Designing an antibody against the DVL-1 DIX domain

The target is the DIX domain of human dishevelled homolog DVL-1: MAETKIIYHMDEEETPYLVKLPVAPERVTLADFKNVLSNRPVHAYKFFFKSMDQDFGVVKEEIFDDNAKLPCFNGRVVSWLVLAE

The starting binder is an antibody Fv: VH: QVQLVESGGGVVRPGRSLRLSCAASGFTFSNSDMNWVRQAPGKGLEWVAYISRDGSEKYYRDSVKGRFTISRDDSKNTLYLQMNSLRTEDTAVYYCARLVKMSINLIPLGKPSSVWGLGTTVTVSS VL: DIVMTQSPLSLSVTPGEPASISCRSSQSLLASDGSTYLDWYLQKPGHSPQLLIYLASRRASGVPDRFSGSGSGTEYTLKISRVEAEDVGVYYCMQQLQHPYTFGQGTKLEIK

Predicted complex (target, then binder):
Amino acid sequence: MAETKIIYHMDEEETPYLVKLPVAPERVTLADFKNVLSNRPVHAYKFFFKSMDQDFGVVKEEIFDDNAKLPCFNGRVVSWLVLAE
Amino acid sequence: QVQLVESGGGVVRPGRSLRLSCAASGFTFSNSDMNWVRQAPGKGLEWVAYISRDGSEKYYRDSVKGRFTISRDDSKNTLYLQMNSLRTEDTAVYYCARLVKMSINLIPLGKPSSVWGLGTTVTVSS
Amino acid sequence: DIVMTQSPLSLSVTPGEPASISCRSSQSLLASDGSTYLDWYLQKPGHSPQLLIYLASRRASGVPDRFSGSGSGTEYTLKISRVEAEDVGVYYCMQQLQHPYTFGQGTKLEIK
Repeated sequence: MAETKIIYHMDEEETPYLVKLPVAPERVTLADFKNVLSNRPVHAYKFFFKSMDQDFGVVKEEIFDDNAKLPCFNGRVVSWLVLAE
Repeated sequence: QVQLVESGGGVVRPGRSLRLSCAASGFTFSNSDMNWVRQAPGKGLEWVAYISRDGSEKYYRDSVKGRFTISRDDSKNTLYLQMNSLRTEDTAVYYCARLVKMSINLIPLGKPSSVWGLGTTVTVSS
Repeated sequence: DIVMTQSPLSLSVTPGEPASISCRSSQSLLASDGSTYLDWYLQKPGHSPQLLIYLASRRASGVPDRFSGSGSGTEYTLKISRVEAEDVGVYYCMQQLQHPYTFGQGTKLEIK
């Protein structure tokens, strides 16, 4: 399977967006995600991802390294884009 | 319910030893860094010792180094503090605690809380 | 060791009025990952300490909105917008940047 679904929330908007990437879930990176957001000013945003923390359970984890692999659950990545100010 | 219960306090003369125990329940003890914090009568809080979840790192305040040993037994969900060569200035209520230490890059969906026991009293006097 | 200095050491407040407690550290509490490891605790009379604020400004579980933390570097403030009778006790700041972890001297809050 060579597809990853990313559900992402913009700031305080109620309705999330869906994008599909032609990258396997175990290989998808922040750079891959940014590449499909050409209609967004991605440099203005912080990128948070649904992640599992050993201490605190489900968390939103900020990722800023373009080469970082994205945490994925059942072939899906869940993200929040927050204006950096 | 998340709980820490200390025991093993008492009244002893200077130079003697005591072993404190802290029984943990309601959380995954083996995945928790643990601390001892003490409070002398009428005084403020004072951190005493730390042990990492895998037991590989231990830290002590300078005034207890060489006299106190922190340890853990994950099979019994129990934290220990062996206190040797006790001094009158070690007189305090001793708390075991699981503290919250989280990177700013993480936003928990549920709010965290520290866990403290009710404390056990150690009195060192002639 | 990082020295934590609180002021005032004692505070008497009329119910419903605001209160403010300051904490100064002998060095910055900012870690390389951007975290500021400054906590606030309340110890109510006869009780063990309870966490109020972590990471300088985040409220712990069960902590009412009237409590807020702010500050950076070496200066931190805990504010209570409207003091209630249940807020009586001793407030401590604590740093977790490095061992040994250290507390401020405490600020006793009383209702007048």

The site is mostly β-strand, with the target's aromatic F48 and F56 among polar and charged neighbours. VH CDR-H3 supplies most of the starting interface. Its V100, M102 and P112 gather around target F56, while the stretch from N105 to L109 runs along target V58 to E62. VH N31 and R53 meet the target loop at Q54 and D55.

Residues are numbered sequentially along each chain. All structures and binding effects here are computed estimates, and none has been tested by experiment. Each round mutates the reference, meaning the best design so far.

1. Is the VH N105R variant worse at binding the target than the starting reference? Result: No, it is predicted to be far better, and it becomes the reference. This CDR-H3 position keeps its backbone hydrogen bond to target E62, and the longer arginine also reaches target F64. That added packing plausibly explains the gain, even though VH L109 loses contact with target K60.

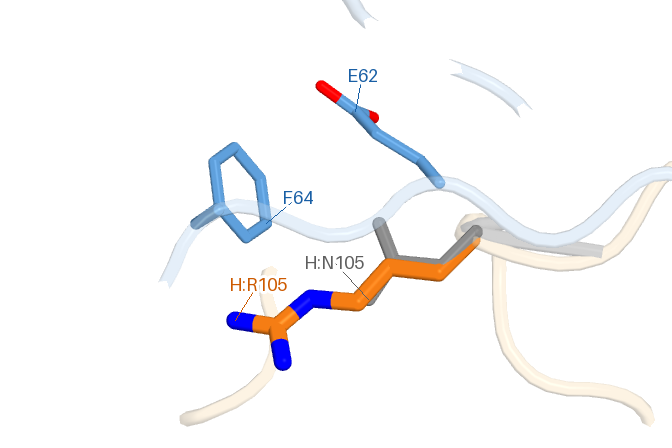
VH N105R beside target E62 and F64, with the old side chain in gray, the new one in orange and target residues in blue. These views use one predicted model apiece and draw its polar contacts as dashes; the text follows the consensus of the predictions, so the two can differ.

2. Could you say whether VH R105H is a favourable change for binding? Result: Yes, it is predicted to be favourable, and it is carried forward. Histidine retains the backbone bond to target E62 and the contact with F64. It also rests against E62 and forms a further hydrogen bond to it. A compact polar ring seems well suited to this pairing of an acid and an aromatic residue.

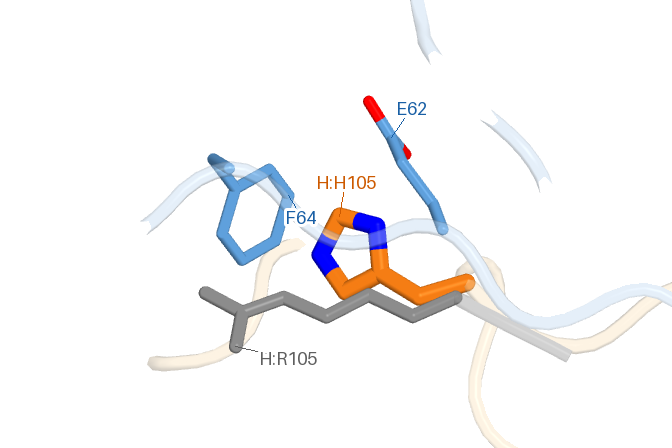
VH R105H with target E62 and F64.

3. How would binding shift if the binder took on VH K101V? Result: It is predicted to weaken, so the reference stays. Lysine and valine alike only graze target F56 from this CDR-H3 position, but neighbouring VH V100 loses its packing against that ring. The β-branched valine may alter the local shape of the loop.

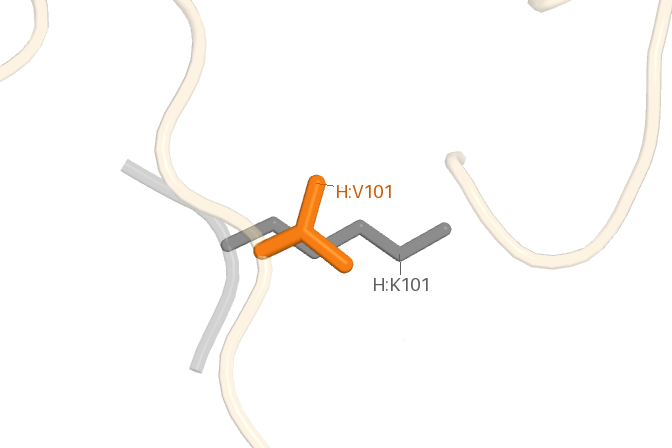
VH K101V, with no target residue near enough to be drawn.

4. Gain, loss or no change from VH L109K? Result: Essentially no change is predicted, and leucine stays. Lysine preserves the reference's backbone hydrogen bond to target V58 but gives up leucine's packing against V58 and K60. Elsewhere, VH V100 loses contact with target F56, while VH N31 gains a hydrogen bond to target D55. These changes may offset one another.

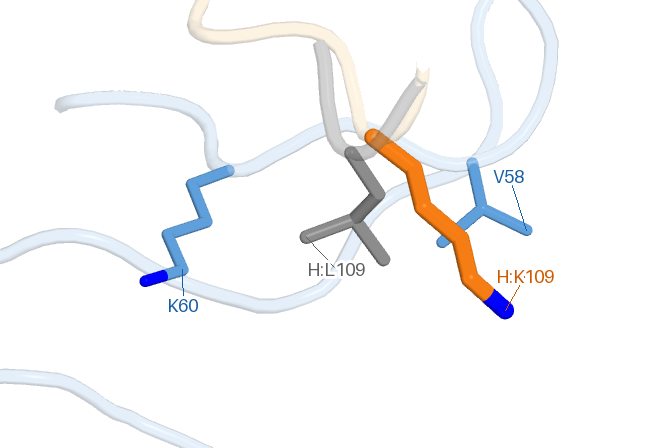
VH L109K with target V58 and K60.

5. Is the variant with VH R53S and P108H worse at binding than the reference? Result: Yes, it is predicted to be far worse, and it is dropped. In the reference, CDR-H2 R53 forms a salt bridge with target D55, and CDR-H3 P108 brushes target V58 and V59. The variant cannot be placed reliably on the target. Losing the charge or proline's rigidity could be responsible, but the effects cannot be separated.

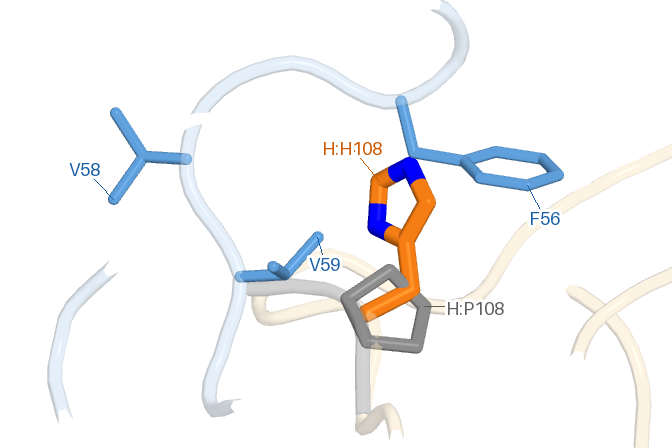
VH P108H with target F56, V58 and V59.

6. Would you call VH R53K together with H105N a favourable change? Result: No, the pair is predicted to be strongly unfavourable, and neither is kept. The modelled complex is too uncertain to show whether lysine preserves the salt bridge to target D55. Restoring asparagine undoes the gains of rounds 1 and 2 at target E62 and F64, so it probably contributes. The share due to R53K is unknown.

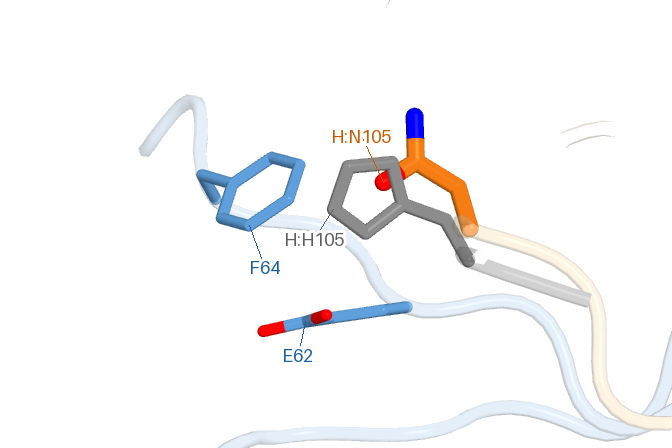
VH H105N with target E62 and F64.

7. How would binding shift with VH L106R? Result: It is predicted to weaken slightly, leaving the reference in place. In CDR-H3, leucine lies against target E61. Arginine keeps that contact, reaches target V59 and forms salt bridges with D53 and E61, while VH V100 loses its packing on target F56. That loss, or the cost of stripping water from charged groups, may outweigh the new bridges.

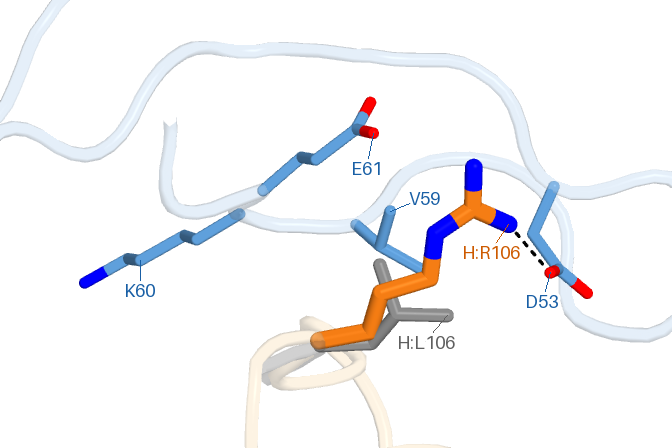
VH L106R with target D53, V59, K60 and E61.

8. Gain, loss or no change from VH V100L plus L106F? Result: A predicted loss, so both are discarded. VH L100 still meets target F56, and VH F106 touches target V59 as well as E61. VH I107 gains contact with target K60, and VH L109 with target V59 and W80. However, VH H105 loses target F64 and VH P112 loses target F56. The added bulk may shift the loop off these aromatic residues, though neither mutation can be singled out.

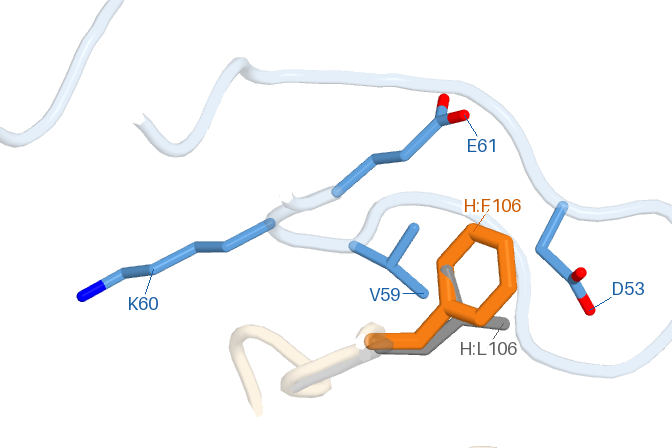
VH L106F with target D53, V59, K60 and E61.

9. Does the variant with VH M102E and L109S bind worse than the reference? Result: Yes, far worse by prediction, and the reference stands. Beforehand, VH M102 rests on target F56 and VH L109 on target V58 and K60. Afterwards, no trustworthy binding arrangement emerges. Glutamate may be a poor match for F56 and the target's nearby acids, and serine offers little packing surface, but neither is tested alone.

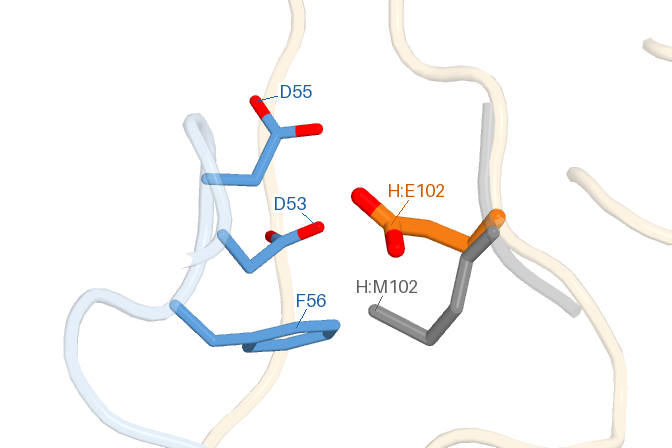
VH M102E with target D53, D55 and F56, the old binder laid onto the new pose.

10. Could you say whether VH I107Y favours binding? Result: No, it is predicted to be strongly unfavourable, and isoleucine stays. This CDR-H3 residue sits against target F48 while its backbone hydrogen-bonds to that of target K60. With tyrosine, the binder's placement is too doubtful to read contacts from. The larger, hydroxyl-bearing ring may not fit the space.

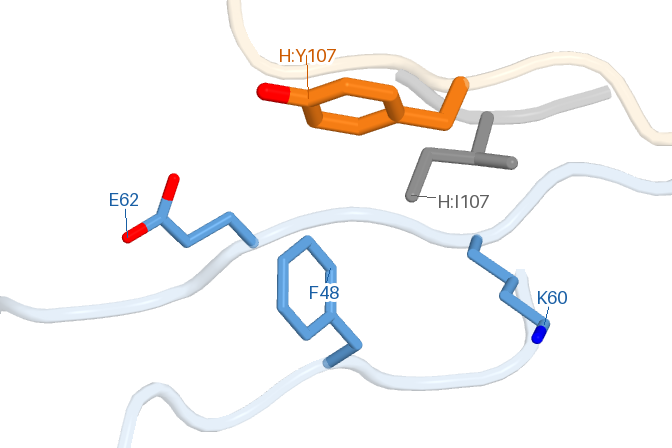
VH I107Y with target F48, K60 and E62.

11. How would binding shift if the binder took on VH I107E? Result: It is predicted to weaken greatly, so the mutation is dropped. Glutamate keeps the backbone bond to target K60 but leans on K60 instead of F48. Hydrogen bonds from VH N31 to target Q54 and from VH L109 to target V58 also disappear. A charged side chain seems unable to replace the hydrophobic contact with F48.

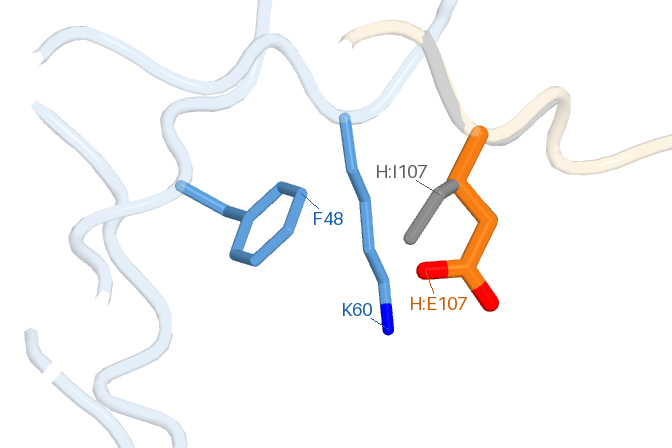
VH I107E with target F48 and K60.

12. Gain, loss or no change from VH N31T plus L109W? Result: A predicted gain, and both enter the reference. In CDR-H1, asparagine touches target Q54 and hydrogen-bonds to its backbone, whereas threonine only skims Q54 and D55. Tryptophan keeps leucine's backbone bond to target V58 and its packing against V58 and K60, and extends to K50, V59 and W80. The broader contact may help, but the gain can be credited only to the pair.

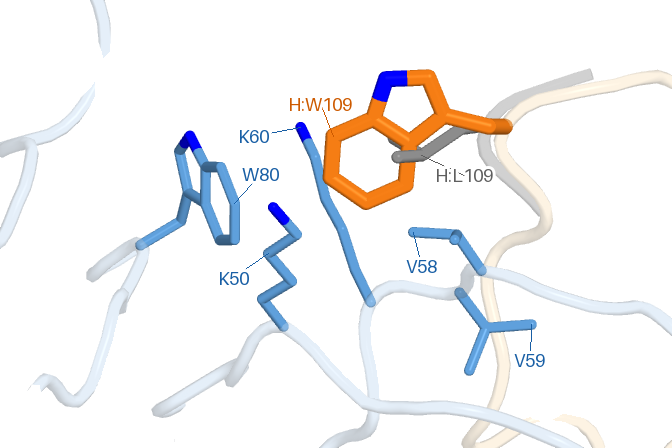
VH L109W with target K50, V58, V59, K60 and W80.

13. Is the VH W109Q variant worse at binding than the reference? Result: No, it is predicted to be about equivalent, and tryptophan stays. Glutamine retains only the backbone bond and packing with target V58. As in round 4, shedding side-chain contacts here costs little. This suggests that tryptophan's broad reach is dispensable and that VH N31T may have contributed in round 12.

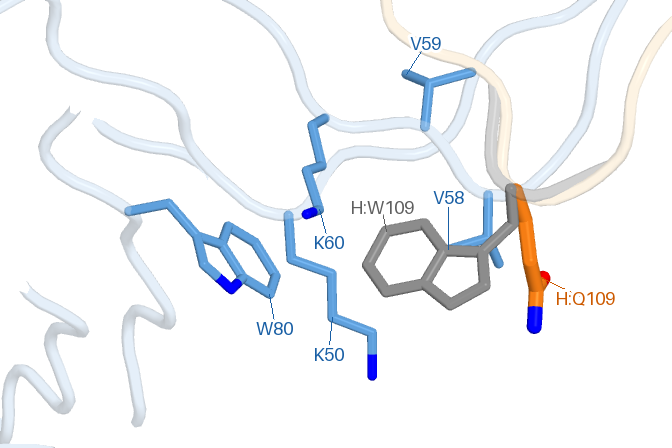
VH W109Q with target K50, V58, V59, K60 and W80.

14. Would you call VH I107W a favourable change? Result: No, it is predicted to be unfavourable, and it is not kept. Like isoleucine, tryptophan contacts target F48 and holds the backbone bond to K60, but VH W109 loses its backbone bond to target V58. The bulky ring may loosen the loop's pairing with the target strand.

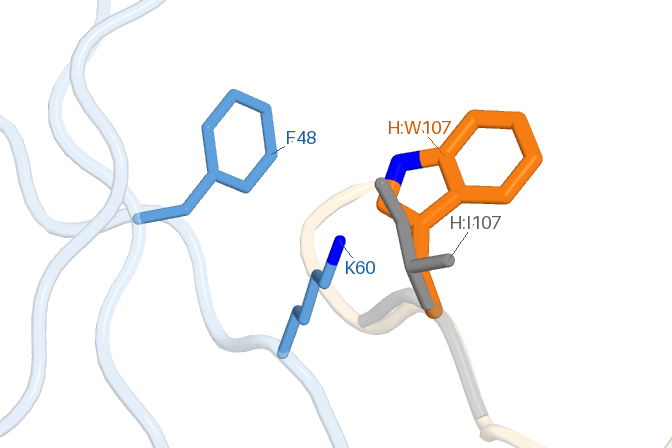
VH I107W with target F48 and K60.

The best design overall comes from round 12 and carries VH N31T, N105H and L109W, with VL unchanged. It is predicted to bind far better than the start, although its modelled interface is only moderately certain.

Its sequence is: VH: QVQLVESGGGVVRPGRSLRLSCAASGFTFSTSDMNWVRQAPGKGLEWVAYISRDGSEKYYRDSVKGRFTISRDDSKNTLYLQMNSLRTEDTAVYYCARLVKMSIHLIPWGKPSSVWGLGTTVTVSS VL: DIVMTQSPLSLSVTPGEPASISCRSSQSLLASDGSTYLDWYLQKPGHSPQLLIYLASRRASGVPDRFSGSGSGTEYTLKISRVEAEDVGVYYCMQQLQHPYTFGQGTKLEIK

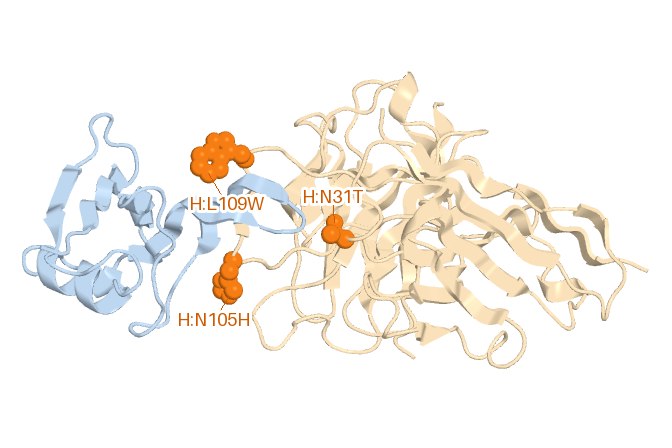
The final complex, with the target in pale blue, the binder in pale orange and side chains that differ from the start as orange spheres.

For this target, the predictions favour a CDR-H3 whose backbone pairs with target V58, K60 and E62 while its side chains cover the nearby aromatic residues. Of the residues tried, histidine does best at VH 105, beside target E62 and F64, and compact, hydrophobic isoleucine does best at VH 107, against target F48. The best design also keeps nonpolar VH V100, M102 and P112 around target F56, VH L106 against target E61, and positive VH R53 opposite target D55, though most of these are not tested singly. VH 109 appears to accept varied side chains while its backbone bond holds.

The predictions argue against aromatic or acidic residues at VH 107, valine at VH 101, and new contacts or salt bridges that come at the expense of packing on target F56 and F64.